The binder covers a mostly helical surface of the HPt domain-containing protein from Puccinia graminis f. sp. tritici. This surface mixes arginines with hydrophobic and small polar side chains, and a loop runs along one edge. The binder is a helical miniprotein of 91 residues.

Target sequence: MADIIDTRRLWRMMQLDVNNINVQDLMVRYIGQSIQRTTTMKDMLEIRNYDRLGQEARHLETSASALGLVEIGPICEYIITQCELSPTIHRHRDIEDRIRLLEGANRRAQTWVLTYLSHR

Starting binder sequence: MTREEALKEIKEIKEKIKEFQEILKKMKKKKGPKIPDLKALYSLAEIVYNYIRSFAESVDDEEAFEMLELLLMQAIFLLDDIEDLIEKAEQ

In silico complex, binder last:
Amino acid sequence: MADIIDTRRLWRMMQLDVNNINVQDLMVRYIGQSIQRTTTMKDMLEIRNYDRLGQEARHLETSASALGLVEIGPICEYIITQCELSPTIHRHRDIEDRIRLLEGANRRAQTWVLTYLSHR
Amino acid sequence: MTREEALKEIKEIKEKIKEFQEILKKMKKKKGPKIPDLKALYSLAEIVYNYIRSFAESVDDEEAFEMLELLLMQAIFLLDDIEDLIEKAEQ
Repeated sequence: MADIIDTRRLWRMMQLDVNNINVQDLMVRYIGQSIQRTTTMKDMLEIRNYDRLGQEARHLETSASALGLVEIGPICEYIITQCELSPTIHRHRDIEDRIRLLEGANRRAQTWVLTYLSHR
Repeated sequence: MTREEALKEIKEIKEKIKEFQEILKKMKKKKGPKIPDLKALYSLAEIVYNYIRSFAESVDDEEAFEMLELLLMQAIFLLDDIEDLIEKAEQ
């Protein structure tokens, strides 16, 4: 639980009202967008569109950070860095492996969010 | 930057995001929103997104920074919504 979510940050976000930003609605939207974004990242890797892949990873990183999700940022930062490097024989596999780690981290986050929302 | 100055800028950013969300809402009601108009809105929203990112890097106040991260998330979802409409219109 603490390994997935920075609960102090999440608690502060739930207390903050940025002019009617509903954090719970953002949490729901994150679930759908993280799935779509990860799918897009896999598609972009297959066609070697590293610019778009890096953009998607940055958007996922930003969204996860906003919600206090702790596992996702480091994985995304690694992917972003690899997208910026010159092509190597191993870059495709390195990114592919990190997307698999990302999918696992997202599943844990999605489970936490759905569980949280079911008890509200 | 002072907390008061940061909160004023955050309010202006929120109002701009709301403005773009309302523009997009109106485009959705029209028959076949034009792709050039959607791309123009995307470009403007992207400018706001990048401004929020740059501003968040300069803010020392933890609560202001967290507000800016939520606004960044809203801006990302706005960009996603516009892109979805562009893709739908291109089909």

Every structure and every verdict on binding here is a prediction, and none has been checked by experiment. Each candidate is made by editing the working design, the best binder so far, and is compared with it.

The first candidate, E46D, is expected to leave affinity about the same. The binder's E46, in helix 2, only grazes target Q55, and the shorter aspartate makes no lasting contact. There seems to be little to lose, and the starting binder remains the working design.

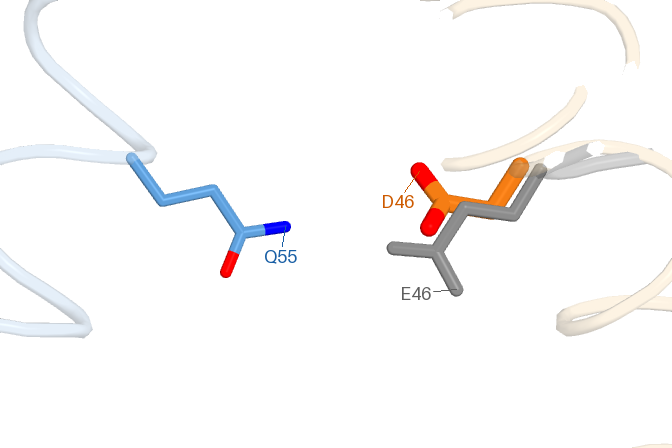
E46D near target Q55, with the old side chain in gray, the new one in orange and the target in blue. Each close-up shows one of several predicted models, with close polar atoms joined by dashes; the description keeps to bonds found in a majority of the models.

I76V, in helix 3, also brings no expected change in affinity. Valine is one carbon smaller than isoleucine but still rests against target H59 and T62. Hydrogen bonds appear from binder E46 to target Q55 and from binder Y49 to target T62, without a net benefit. The edit is not kept.

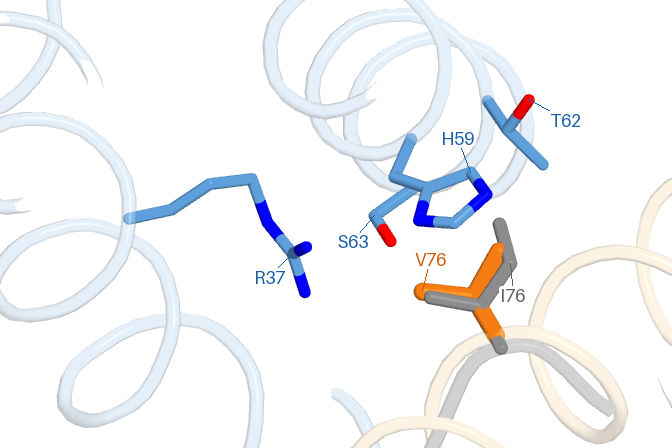
I76V among target R37, H59, T62 and S63.

E46M+E66F+M73F is expected to reduce affinity sharply. Before the edits, binder E46 skims target Q55, binder E66 forms a salt bridge with target R12, and binder M73 sits in a pocket lined by target L26, Y30, S63, A66 and L67. The candidate cannot be placed reliably on the target, so its contacts are unknown. Phenylalanine at 66 cannot form the salt bridge, but no single edit can be blamed, and the set is discarded.

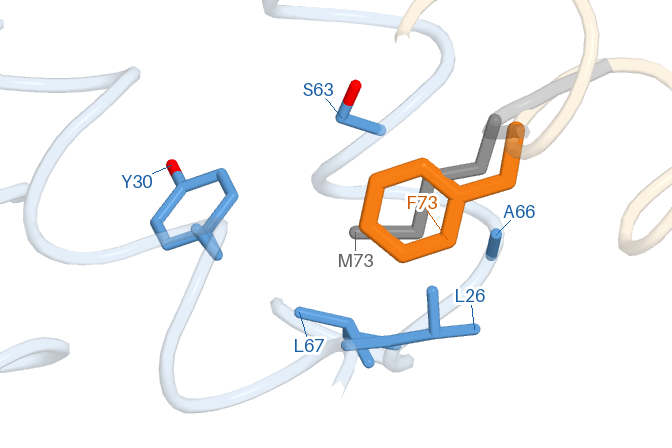
M73F with target L26, Y30, S63, A66 and L67.

With F77N, affinity is expected to fall. The binder's F77 lies against target L26, R29 and Q33. Asparagine stays against R29, makes a backbone hydrogen bond with it and bonds to Q33, but no longer reaches L26. In this setting the polar contacts apparently do not repay the lost hydrophobic one, and the working design stands.

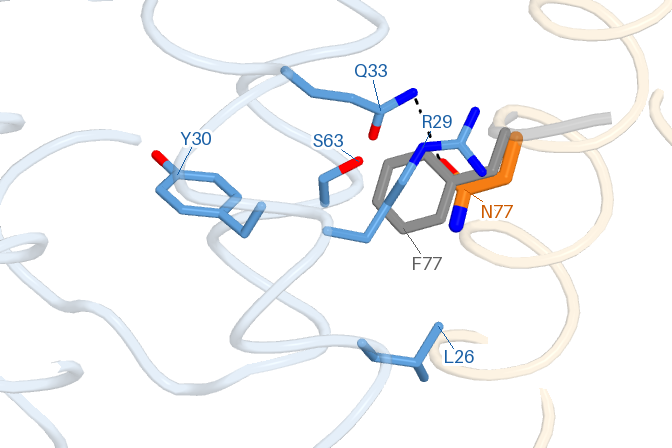
F77N beside target L26, R29, Y30, Q33 and S63.

E69V is expected to reduce affinity and is dropped. The binder's E69 forms a salt bridge with target R9, hydrogen-bonds to target S65 and lies against S65 and A66. Valine keeps only the A66 contact, and binder M73 also loses touch with target Y30. The site probably calls for a side chain with both reach and negative charge.

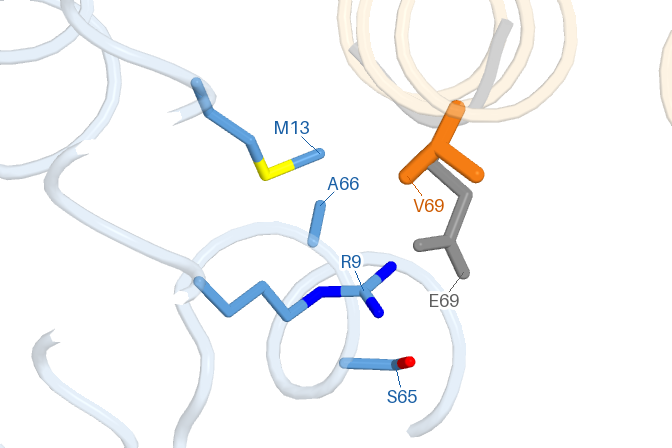
E69V with target R9, M13, S65 and A66.

K14Q+A40E+I76V is expected to enhance affinity. In helix 1, glutamine keeps the lysine's contacts with target loop residues V18 and N19, though not its hydrogen bond to the N19 backbone. Binder position 40 has no stable contact before or after, and V76 again meets target H59 and T62. The hydrogen bonds from binder E46 and Y49 seen with I76V alone return, joined by one from binder Y42 to target Q55. Since I76V alone is neutral, the gain presumably involves the other edits, though their contacts do not explain it. This becomes the working design.

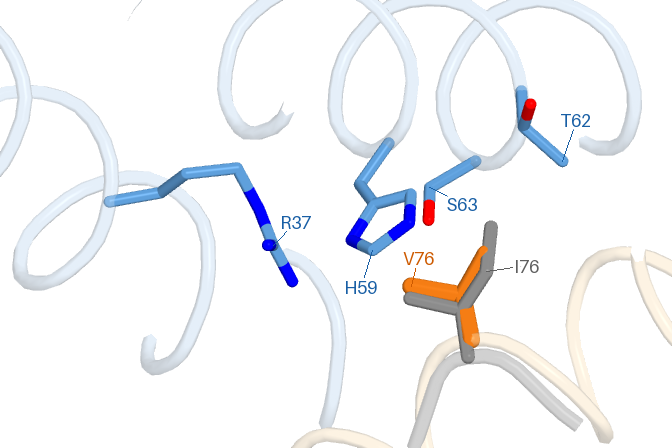
I76V with target R37, H59, T62 and S63 around it.

For G32N+Y49W+L72A+F77N, the expectation is enhanced affinity. Binder position 32, in a loop, stays clear of the target, and position 72 only brushes target T62 as either leucine or alanine. Tryptophan at 49 keeps the tyrosine's hydrogen bond to T62, while its broader ring lies against target R58 and H59 instead of H59 and T62. Binder N77 again gives up target L26 and makes a backbone hydrogen bond with R29, and binder Y42 loses its bond to target Q55.

The tryptophan is a plausible contributor, since aromatic rings stack well on arginine and histidine, but it is not tested separately. F77N, unfavorable by itself earlier, is either offset or better accommodated here. All four edits enter the working design.

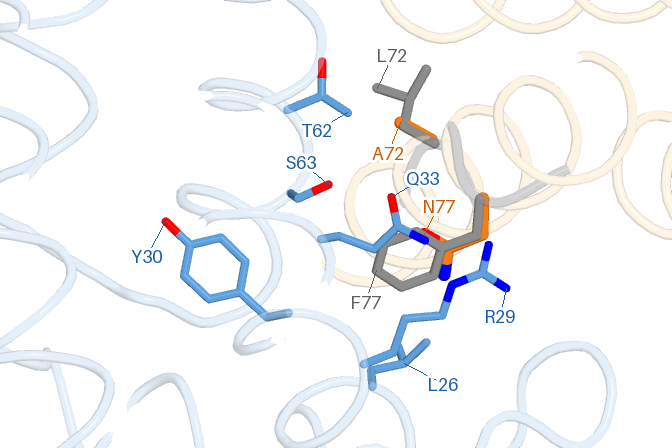
F77N and L72A with target L26, R29, Y30, Q33, T62 and S63.

A large drop in affinity is expected for K18E+Y42L+M73Q, which is set aside. In the working design, binder K18 and Y42 only skim target N19 and H59 respectively, whereas M73 nestles among target L26, S63, A66 and L67. The candidate yields no trustworthy binding arrangement. A polar amide in that largely hydrophobic pocket is the likeliest cause, though the other edits may contribute.

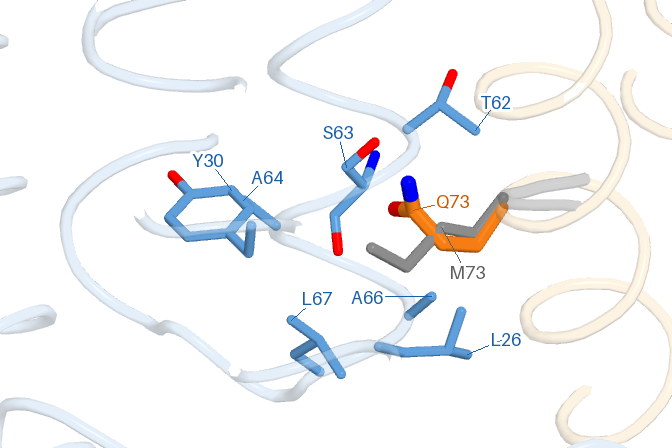
M73Q, laid onto the earlier design's pose, with target L26, Y30, T62, S63, A64, A66 and L67.

E62D+L70I+M73I+E83R is expected to reduce affinity. Shortening binder E62 breaks its salt bridge with target R12. Isoleucine at 70 adds target L16, V18 and V23 to the leucine's M13 and I21, but isoleucine at 73 loses target S63. Arginine at 83 replaces a salt bridge to target R52 with a meeting of like charges, and binder E69 lets go of target S65. These losses may outweigh the wider hydrophobic contact at 70. None of the edits is kept.

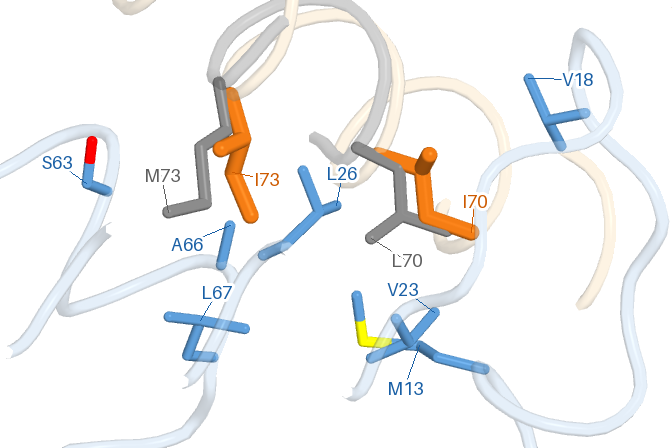
L70I and M73I amid target M13, V18, V23, L26, S63, A66 and L67.

I17A+E62D+M73T is expected to reduce affinity greatly. Binder I17 has only a glancing contact with target N19, but E62 pairs with target R12 and M73 occupies the pocket by target L26 and L67. No dependable complex emerges for the candidate, and it is dropped. Threonine is short and partly polar, so it may leave the pocket underfilled, although that effect cannot be separated from the other edits.

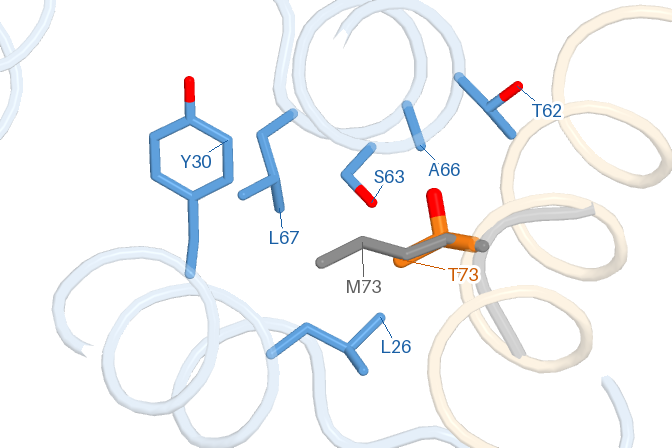
M73T, laid onto the earlier design's pose, with target L26, Y30, T62, S63, A66 and L67.

I17K should make little difference to predicted affinity. Lysine loses the isoleucine's faint contact with target N19. Other contacts shuffle: binder L70 gains target A66, for example, while binder Q14 and L71 lose target V18. Position 17 appears peripheral, and the working design is unchanged.

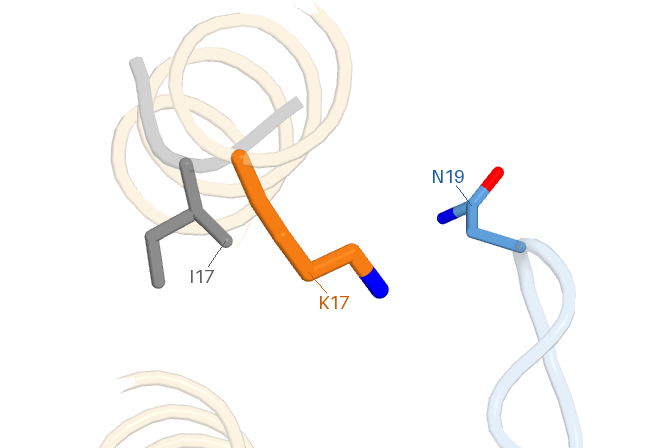
I17K near target N19.

Affinity is expected to fall steeply with E62D+E66D+A72V+N77D. Binder D62 hardly reaches target R12, whereas D66 retains the glutamate's salt bridges to target R9 and R12. Binder V72 sits more firmly on target T62 than the alanine does, and D77 gains a salt bridge with target R29 and a hydrogen bond to Q33. Meanwhile binder E69 loses its salt bridge to target R9, and binder E46 and W49 lose their hydrogen bonds to target Q55 and T62. These scattered losses suggest a less favorable fit, but do not fully explain so large a drop. The set is rejected.

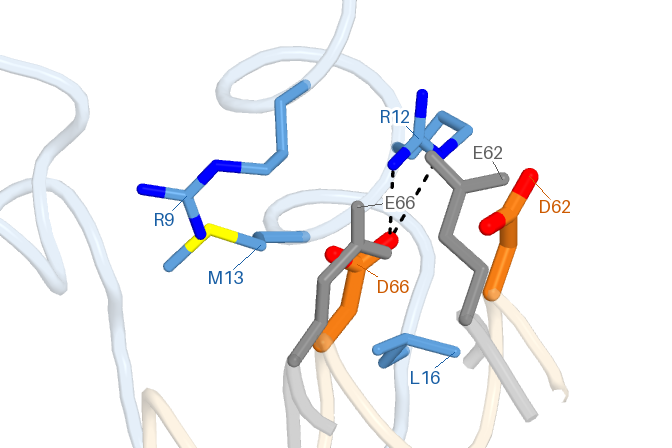
E66D and E62D with target R9, R12, M13 and L16.

D80E+D81G+E83R is expected to reduce affinity. Binder E80 keeps the aspartate's salt bridge with target R37 but comes close to the negative charge of target E56. Glycine at 81 gives up the salt bridge with target R29 and, in general, destabilizes helices. Binder R83 pairs with target E56 and bonds to Q55, yet now faces the like-charged R52, which binder E87 picks up instead. The new pairings apparently fail to cover the losses, so the edits are not carried forward.

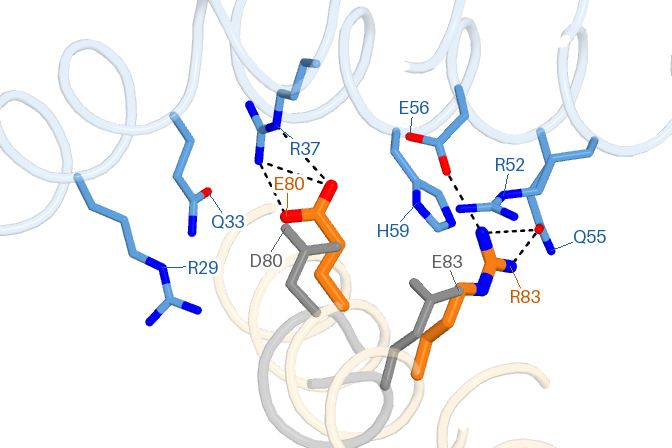
E83R and D80E with target R29, Q33, R37, R52, Q55, E56 and H59.

Y42R+E69M+L70Y is expected to reduce affinity by a wide margin and is discarded. Arginine at 42 loses the tyrosine's slight contact with target H59. Methionine at 69, like valine before it, keeps target A66 but forfeits R9 and S65. Tyrosine at 70 adds target V18 and L26 to the leucine's contacts, while binder L71 and Q74 lose their links to target V18 and N19 respectively. Removing the charge at 69 probably hurts, and the bulky ring may disturb its neighbors.

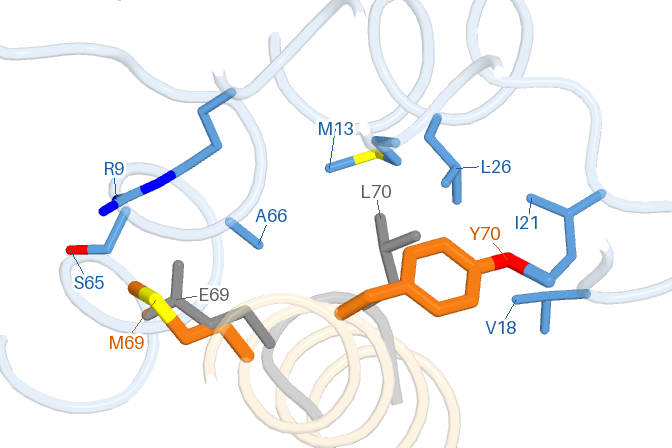
L70Y and E69M with target R9, M13, V18, I21, L26, S65 and A66.

M73F on its own is expected to enhance affinity. Phenylalanine keeps the methionine's contacts with target L26, S63, A66 and L67 and also reaches Y30, while binder L71 gains target N19. A rigid hydrophobic ring seems to fill the pocket more completely. The earlier setback with E46M+E66F+M73F therefore probably reflects the accompanying edits or the different background. F73 joins the working design.

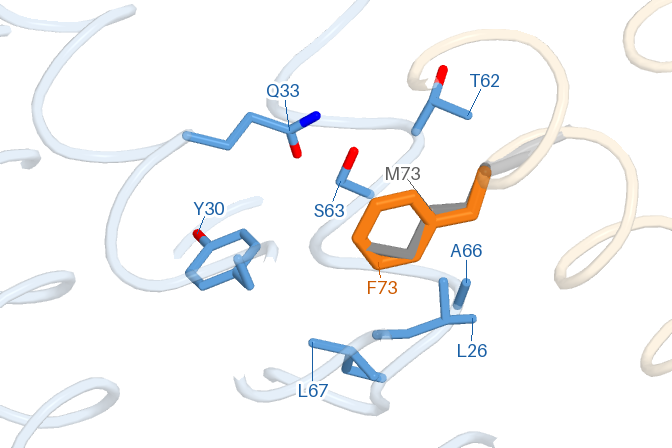
M73F with target L26, Y30, Q33, T62, S63, A66 and L67.

With E62Q+E63Q+E66R, reduced affinity is expected. Binder E62 and E66 both form salt bridges with target R12, and E66 also touches target M13. Neither replacement holds a stable contact. At 63, glutamine leaves target L16 and only grazes Q15, and binder L70 loses target L16 and V18. Removing acids and adding a positive charge likely suits this arginine-bearing helix poorly. The working design stays.

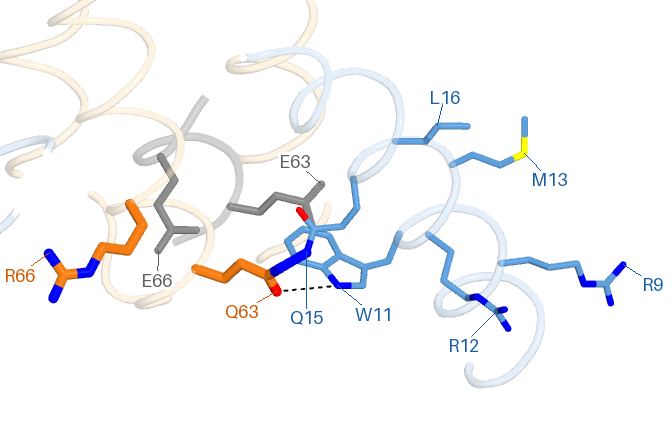
E66R and E63Q with target R9, W11, R12, M13, Q15 and L16.

E46Y+R53M+E66I+D81N is expected to reduce affinity. Tyrosine at 46 loses the hydrogen bond to target Q55 and merely skims H59. Methionine at 53 removes a like-charge encounter with target R58, but also the close contact with it. Isoleucine at 66 lies against target R9, M13 and L16, leaving the R12 salt bridge to binder E63. Asparagine at 81 turns the salt bridge with target R29 into a hydrogen bond. Together these exchanges seem to cost more than the added hydrophobic contact returns, and they are not adopted.

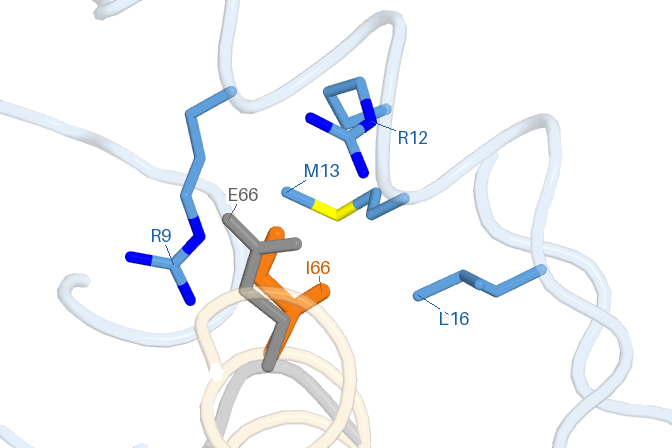
E66I with target R9, R12, M13 and L16.

The best design overall carries K14Q+G32N+A40E+Y49W+L72A+M73F+I76V+F77N. It is expected to have much higher affinity than the starting binder, and its interface is modelled with confidence.

Final binder sequence: MTREEALKEIKEIQEKIKEFQEILKKMKKKKNPKIPDLKELYSLAEIVWNYIRSFAESVDDEEAFEMLELLAFQAVNLLDDIEDLIEKAEQ

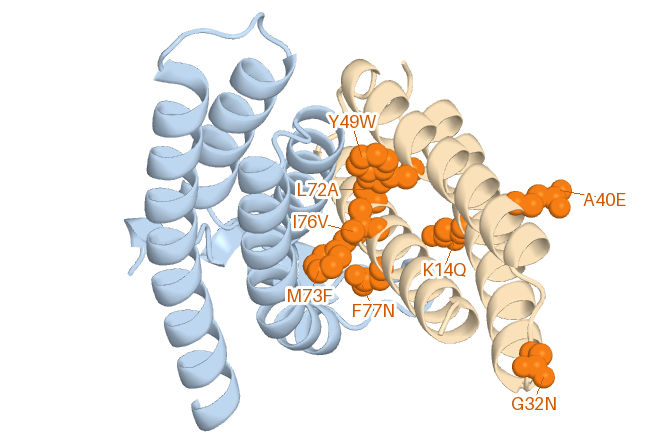
The whole final complex, with the target in pale blue, the binder in pale orange and the side chains that differ from the start as orange spheres.

Against this target, the predictions favor a binder whose helix 3 presents a hydrophobic center flanked by acids. At the center, binder position 73 wants a large nonpolar side chain for the pocket of target L26, Y30, S63, A66 and L67, and phenylalanine is the only edit predicted to help on its own. Binder M67, L70 and L71 cover the hydrophobic stretch around target M13, L16, V18 and I21, while either valine or isoleucine serves at 76.

On one flank, the predictions favor glutamates at binder positions 62, 66 and 69, facing target R9 and R12. The case for E69 is clearest because it is tested alone. On the other flank, they favor binder D80, D81 and E83, facing target R29, R37 and R52. Helix 2 adds W49 against target R58 and H59 and E46 bonded to Q55. The support for W49 and N77 comes only from a combined edit, and N77 alone is unfavorable in the starting binder.

The predictions disfavor polar or short side chains at 73, shortening E62, and replacing the flanking acids with neutral or positive residues, although most of that evidence comes from grouped edits. They also give little reason to trade a salt bridge to one of the target's arginines for extra hydrophobic contact.